Scientist: The target is a Chloroflexota protein containing a mycothiol-dependent maleylpyruvate isomerase metal-binding domain, paired here with a 65-residue minibinder.

The target sequence is: MDRSFVDRNRLSTERIRRLAARLSDGEMQTPVGEHWTVAIVFAHLAFWDRRVMYVLDMTEQDGKLFIPEIDIFVNDLSLPLWAAIPPRAAARIAIETAETLDRRLEAFPPALLEEIHAYNKRWVDRSLHRGEHLDEADAALAR

The starting binder is: MLTSEEKEKLAKELMIKLFKYMDDNGKKVSESDFFKIAKKNGGDNFTPKELEEIRRQFKAELYYW

A model of the two together, with the target as the first chain:
């Protein structure tokens, strides 16, 4: 399996870190879309990176790909919880979670990692999800 | 009639086909596209409820927000 995801993940984590470092407290409250803020974007990134860590934990425990069930309403249900996290804490958690997940993916057993990648490459290349939301945050901040 | 294990394998394969379609076309899969792709990829082996559950799982895996 190609390992170029390692650098893409690390760069996407650096994007989170640089964004959090440069924003004022006021900018953290910038609306993103109809219902989110930049702070909520950080919480959302942390949530989904943690879900991938759960996939890794269960896949390693089972010795084969684990596919967790999920409800399409999970983001809507989580929104009030994400909004309740103080913005600087949300950013810190997003960075720490991303750093941990990047290291876990880099060290994950190759045969199991290939199974995860074959099912959904976005569980291995985290830059795809992180980049999409960071692009939305950047666009909102540039208005 | 497929066993539970065979249905699980088909559902996994359908998910892979849906992700590939989205990647190849550079866009999200609409509801109508989902059912067209499912029909071509063993979807008739599922009840309507089972297909809706697969569709819900696919949407959740696309970072639904």
């Amino acid at each position: 399996m190609d390992r170029s995801f390692v650098d893409r993940n690390r760069l996407s984590t650096e994007r989170i870190r640089r964004l959090a470092a440069r924003l004022s407290d006021g900018e953290m409250q910038t609306p993103v879309g109809e219902h989110w803020t930049v702070a909520i974007v950080f919480a959302h990134l942390a949530f989904w990176d943690r879900r991938v860590m759960y996939v890794l934990d269960m896949t390693e425990q089972d010795g084969k790909l684990f596919i967790p069930e999920i409800d399409i309403f999970v983001n809507d249900l989580s929104l009030p919880l994400w909004a309740a996290i103080p913005p600087r804490a949300a950013a810190r958690i997003a960075i720490e979670t991303a750093e941990t997940l990047d290291r876990r993916l880099e060290a994950f057993p190759p045969a199991l990692l290939e199974e995860i990648h074959a099912y959904n490459k976005r569980w291995v290349d985290r830059s795809l999800h992180r980049g999409e939301h960071l692009d939305e945050a950047d666009a909102a901040l540039a208005r | 009639m497929l066993t539970s294990e065979e249905k699980e394998k088909l559902a996994k394969e359908l998910m892979i086909k849906l992700f590939k379609y989205m990647d190849d076309n550079g866009k999200k899969v609409s509801e109508s596209d989902f059912f067209k792709i499912a029909k071509k990829n063993g979807g008739d082996n599922f009840t309507p409820k089972e297909l809706e559950e697969i569709r819900r799982q696919f949407k959740a895996e696309l970072y639904y927000w």

What does the site look like?

Colleague: It combines helices and loops. The binder's helix 1 lies against the target's Tyr119, Asn120, Lys121 and Arg122. Helix 3 follows the target loop from Pro68 to Ile72, where acidic and hydrophobic side chains alternate, and also reaches the target's Arg51. All structures and effects on binding here are computed, not measured, and reflect how a structure prediction model judges the interface. Each variant is compared with its parent, the best design so far.

Scientist: The binder's Lys12, in helix 1, rests on the target's Tyr119. What does Lys12→Arg do?

Colleague: It ranks about level with the parent, so lysine stays. Arginine keeps Tyr119 and reaches the target's Leu65 and Ile67, without evident benefit. One long, positive side chain can probably stand in for the other.

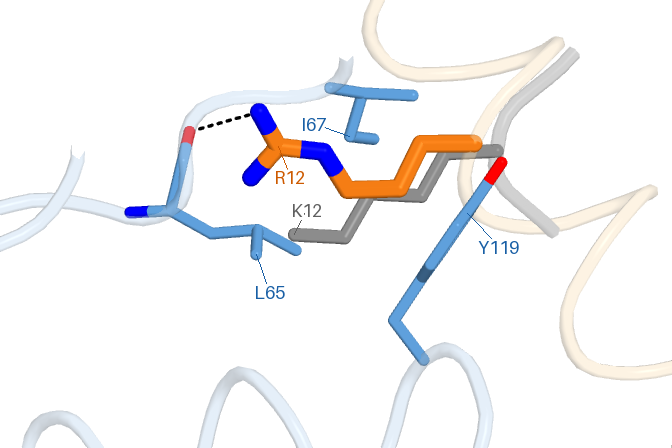
Lys12→Arg, with the old side chain in gray, the new one in orange, and target residues Leu65, Ile67 and Tyr119 in blue. Only one of the repeated predictions is pictured each time, with dashes for its possible hydrogen bonds; the discussion ignores those that don't recur across predictions.

Scientist: What about Glu53→Lys in helix 3? The glutamate has no stable partner on the target.

Colleague: This variant ranks far better and becomes the parent. Lys53 forms a salt bridge with the target's Glu69, while the binder's Arg56 gains one with the target's Asp71, which binder Ala60 now touches too. Replacing a negative charge with a positive one beside this acidic loop likely helps the helix settle against it.

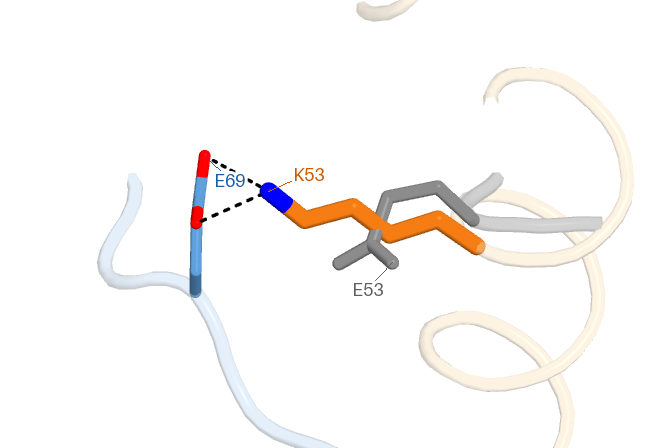
Glu53→Lys beside the target's Glu69.

Scientist: Suppose Arg56→Asp comes with Glu61→Phe. Arg56 holds the target's Asp71 and Ile72; Glu61 pairs with its Arg51, touches Ile70 and hydrogen-bonds to Trp123.

Colleague: By the model, that is far less likely to bind, and the parent stands. The binder cannot be placed reliably, so there are no new contacts to describe. Losing both salt bridges and putting an acid near Asp71 are plausible causes, but the mutations' effects cannot be separated.

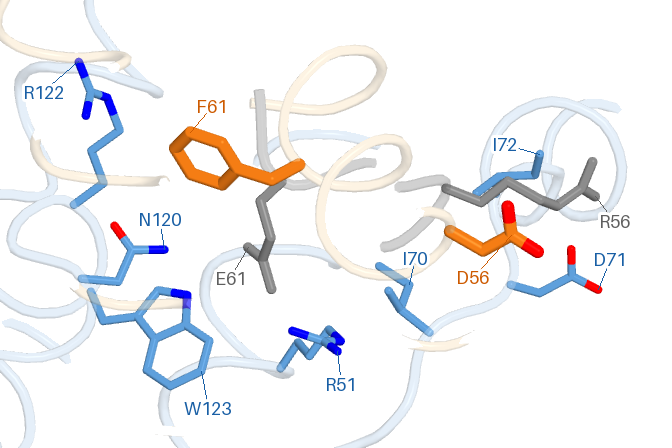
Arg56→Asp and Glu61→Phe, with target residues including Arg51, Asp71, Ile72 and Trp123.

Scientist: And Arg56→Tyr with Trp65→Leu? In the parent, Arg56 pairs with target Asp71, and the binder's terminal Trp65 hydrogen-bonds to target Glu132.

Colleague: The pair ranks worse and is dropped. Tyr56 hydrogen-bonds to the target's Asp71 and the backbone of Ile72, while the new leucine sits against its Trp48 and Ile70. Binder Ala60 loses Asp71, and binder Glu61 loses Ile70. Neutral hydrogen bonds may be a poor substitute for the salt bridge, though the leucine could also be responsible.

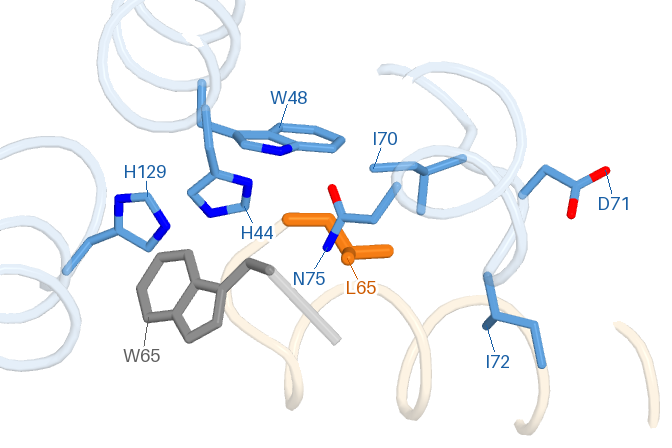
Trp65→Leu among target residues including Trp48, Ile70 and Asn75.

Scientist: Phe19, in the binder's helix 1, lies against the target's Tyr119 and Asn120. How does Phe19→Tyr fare?

Colleague: It ranks worse, so phenylalanine remains. Tyrosine keeps both neighbors and adds a hydrogen bond to Asn120, and further contacts appear elsewhere, so the contacts don't explain the result. Perhaps the hydroxyl costs more to remove from water than its bond repays.

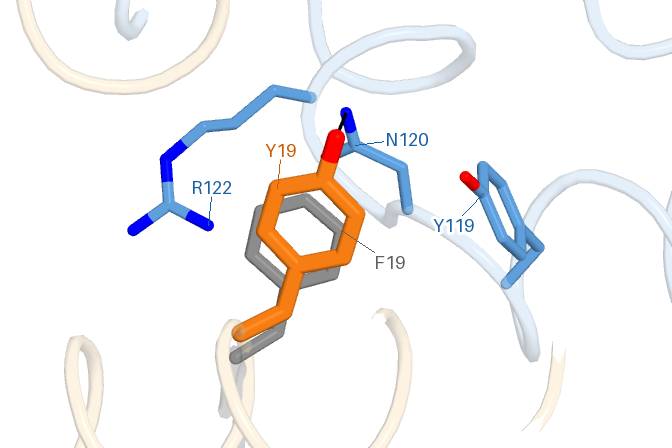
Phe19→Tyr with the target's Tyr119, Asn120 and Arg122.

Scientist: What happens with Leu62→Val plus Trp65→Gln? Leu62 only grazes the target's Arg122, and Trp65 has that bond to Glu132.

Colleague: The model finds this variant more likely to bind, and both mutations carry forward. Val62 makes no lasting target contact. Gln65 rests on the target's Trp48 and makes a backbone hydrogen bond with its His133. A smaller, polar residue may fit the chain's end more comfortably, but neither mutation can take the credit alone.

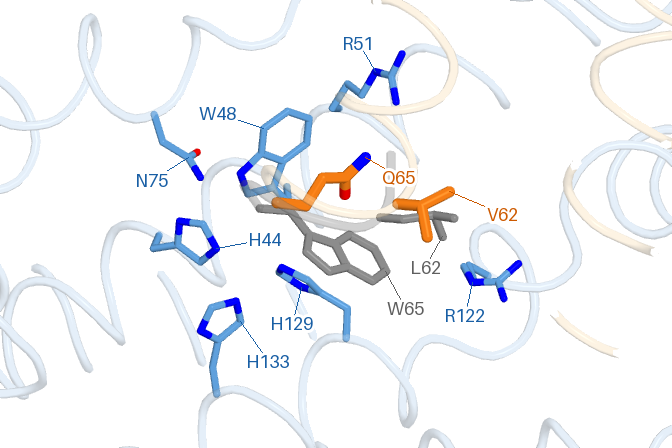
Leu62→Val and Trp65→Gln, with target residues including Trp48, Arg122 and His133.

Scientist: Back in helix 1, Lys12 now touches the target's Ile67 and Tyr119, and Met15 also touches Tyr119. What of Lys12→Val with Met15→Leu?

Colleague: Together they rank far worse, and neither is kept. The new side chains touch the same target residues, so no lost partner accounts for it. Branched side chains may mold to Tyr119 less well than long, flexible ones, or the missing charge may matter.

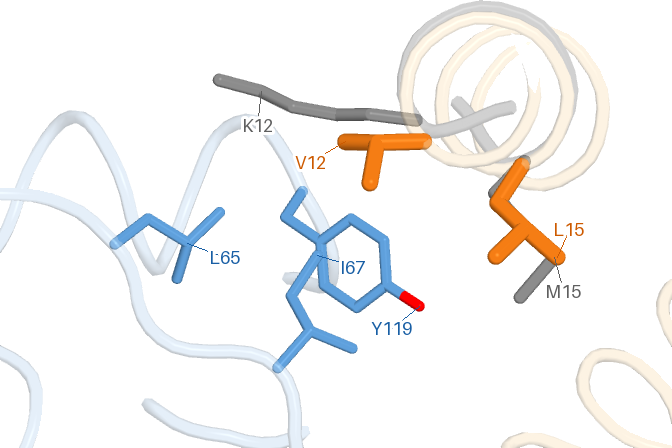
Lys12→Val and Met15→Leu near the target's Leu65, Ile67 and Tyr119.

Scientist: The binder's Ala60 sits against the target's Ile70, Asp71 and Ile72. What does Ala60→Leu give?

Colleague: A design less likely to bind, by the model, so alanine stays. Leucine reaches the target's Trp48, and binder Glu61 gains hydrogen bonds. However, binder Gln57 loses its bond to the backbone of target Pro68, and binder Arg56 and Glu61 lose some packing on that loop. The extra bulk probably shifts helix 3 from its close fit.

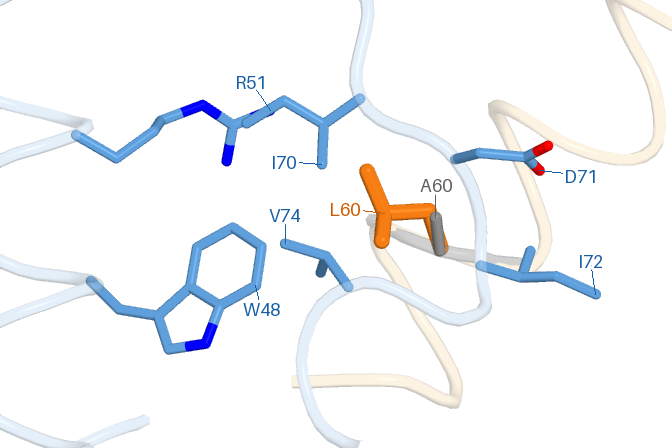
Ala60→Leu among target residues including Trp48, Ile70, Asp71 and Ile72.

Scientist: How about Lys12→Trp alone, where the lysine meets the target's Ile67 and Tyr119?

Colleague: That ranks far worse, leaving the parent in place. Tryptophan touches the target's Leu65, Ile67 and Tyr119, just as arginine does, so the partners don't explain the difference. Since arginine is tolerated, this position seems to need flexibility, positive charge or both.

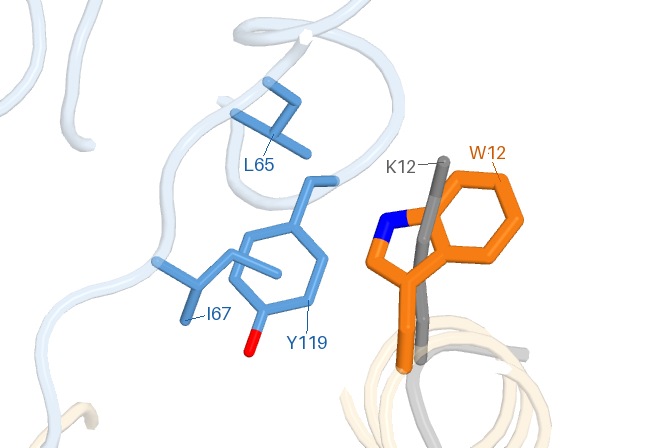
Lys12→Trp with the target's Leu65, Ile67 and Tyr119.

Scientist: Take Lys12→Glu with Phe19→Lys. Both original residues touch the target's Tyr119, with Lys12 also on Ile67 and Phe19 on Asn120.

Colleague: Binding is far less likely, by the model, and the variant is set aside. Glu12 keeps the same neighbors, while Lys19 touches Asn120 and trades packing on Tyr119 for a bond to its backbone. Salt bridges disappear from binder Asp23 to target Arg122 and from binder Glu61 to target Arg51. The charge reversal, the lost ring or both may unsettle the wider interface.

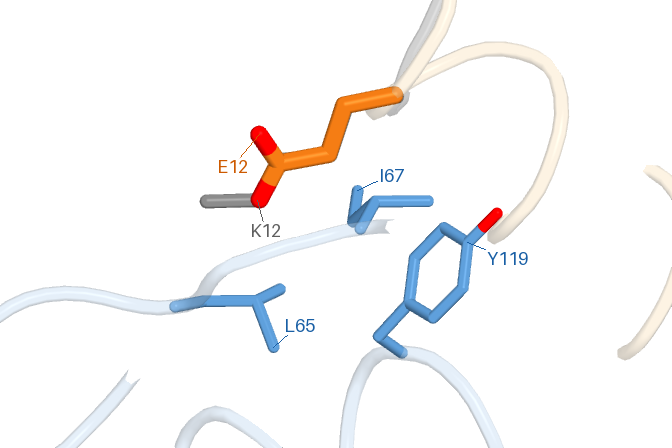
Lys12→Glu beside the target's Leu65, Ile67 and Tyr119.

Scientist: The binder's Met15 leans on the target's Tyr119. What does the model make of Met15→Phe?

Colleague: It ranks the variant worse, so methionine is retained. Phenylalanine also meets Tyr119, leaving no obvious cause in the contacts. A rigid ring may adapt to that surface less readily than methionine does.

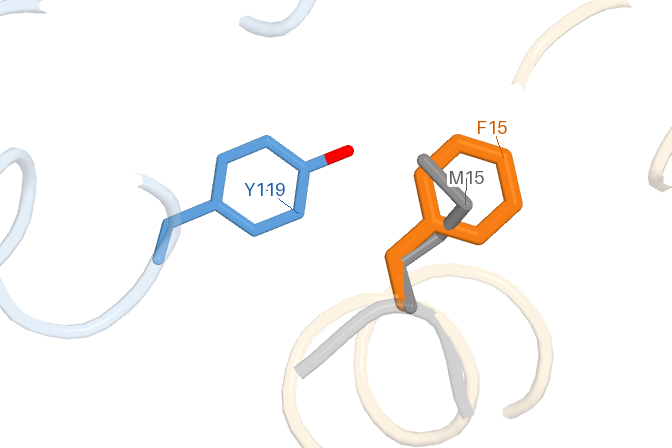
Met15→Phe next to the target's Tyr119.

Scientist: And Asp23→Phe with Arg56→Met? Asp23 forms salt bridges with the target's Lys121 and Arg122, while Arg56 pairs with its Asp71 and touches Ile72.

Colleague: This combination ranks far worse and goes no further. Phe23 lies against Lys121 and Arg122, and Met56 keeps only Ile72. Both helices give up charge pairing for nonpolar contact, which likely explains the drop, although each mutation's share is unknown.

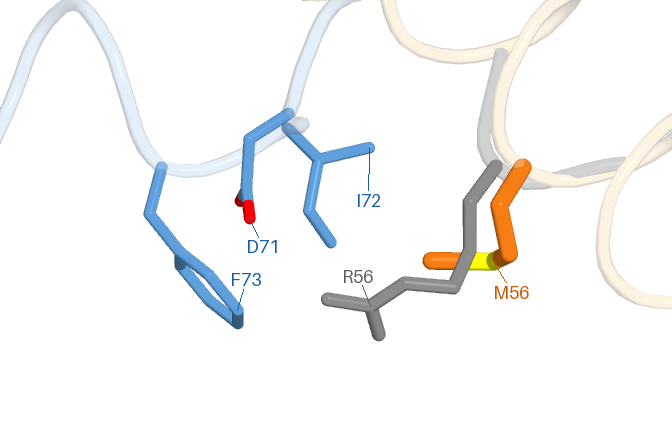
Arg56→Met with the target's Asp71, Ile72 and Phe73.

Scientist: The binder's Met22 just brushes target Arg122, and its Lys59 just brushes target Ile72. What follows from Met22→Phe with Lys59→Glu?

Colleague: The variant ranks better and takes over as parent. Phe22, in helix 1, now packs against Arg122, whereas Glu59, in helix 3, remains at the fringe of Ile72. An aromatic face can pair favorably with arginine's charged group, which is a plausible reason, but Glu59 may contribute as well.

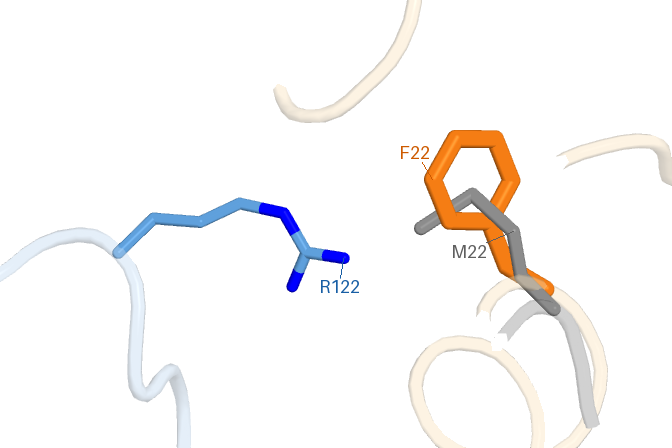
Met22→Phe beside the target's Arg122.

Scientist: What about Gln65→Phe? The glutamine touches the target's Trp48 and has a backbone hydrogen bond with its His133.

Colleague: The model rates it less likely to bind, so glutamine stays. Phenylalanine contacts the target's Trp48, Ile70 and Asn75, and the backbone bond moves to its His129. The ring may pull the binder's end into a less favorable position, consistent with the earlier variants carrying leucine or tryptophan there.

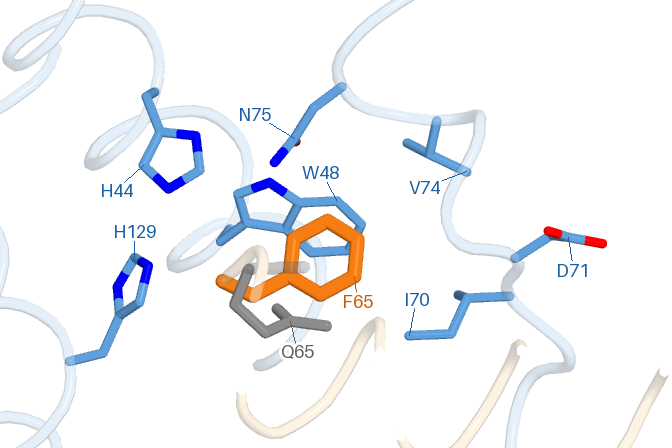
Gln65→Phe among target residues including Trp48, Ile70, Asn75 and His129.

Scientist: How does Asp23→Tyr do, given the aspartate's pairing with the target's Lys121 and Arg122?

Colleague: It ranks worse, and the parent is unchanged. Tyrosine lies against both and hydrogen-bonds to the target's Asn120, but the salt bridges are gone, and binder Phe22 loses Arg122. This basic patch appears to prefer a compact negative partner.

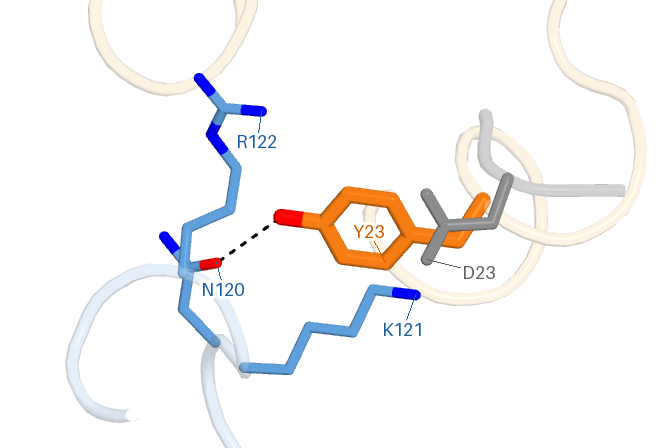
Asp23→Tyr with the target's Asn120, Lys121 and Arg122.

Scientist: Consider Phe22→Thr with Glu61→Trp. Phe22 rests on the target's Arg122, and Glu61 pairs with its Arg51 while touching Ile70.

Colleague: These rank far worse, and neither is adopted. Thr22 has no stable hold on the target. Trp61 spreads across the target's Trp48, Arg51, Pro68, Ile70 and Trp123 without a salt bridge, and binder Arg56 loses target Asp71 and Ile72. The large ring may wedge helix 3 away, though losing Phe22 could also matter.

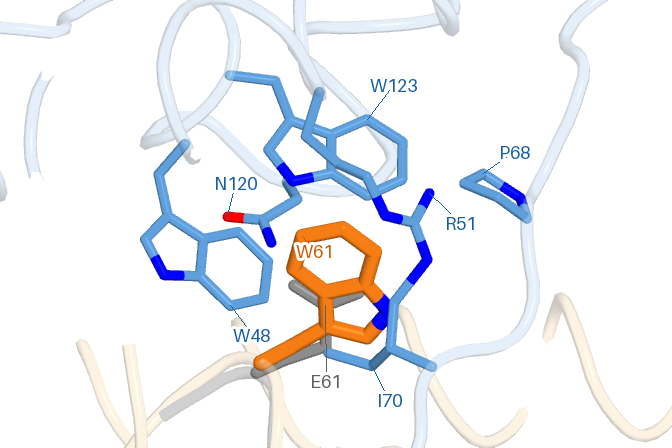
Glu61→Trp among target residues including Trp48, Arg51, Pro68, Ile70 and Trp123.

Scientist: Which design comes out best overall?

Colleague: The one carrying Met22→Phe, Glu53→Lys, Lys59→Glu, Leu62→Val and Trp65→Gln. It ranks far better than the start, and its interface is predicted with confidence.

Its sequence is: MLTSEEKEKLAKELMIKLFKYFDDNGKKVSESDFFKIAKKNGGDNFTPKELEKIRRQFEAEVYYQ

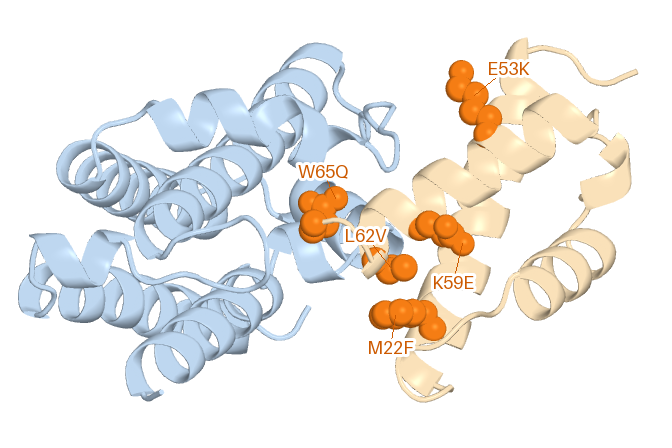
The final complex, with the target in pale blue, the binder in pale orange, and side chains that differ from the start as orange spheres.

Scientist: So what does this target want from a binder?

Colleague: The predictions favor matched charges around closely fitting side chains. On binder helix 3, that means Lys53 and Arg56 facing the target's Glu69 and Asp71, Glu61 facing its Arg51, and a small Ala60 against the loop. Lys53 has the clearest support, since positions 56 and 61 change only in paired mutations.

On binder helix 1, they favor a long, positive residue at 12, flexible Met15 and nonpolar Phe19 around the target's Tyr119, with Asp23 meeting the target's Lys121 and Arg122. An aromatic residue at binder position 22 and glutamine at 65 also look useful, though each arrives with another mutation.

The predictions argue against trading salt bridges for hydrophobic packing, crowding binder position 60, adding a hydroxyl at 19, or placing rings at 12, 15 or 65. Several such variants touch more of the target yet rank worse, so charge and fit appear to be better guides than added contact.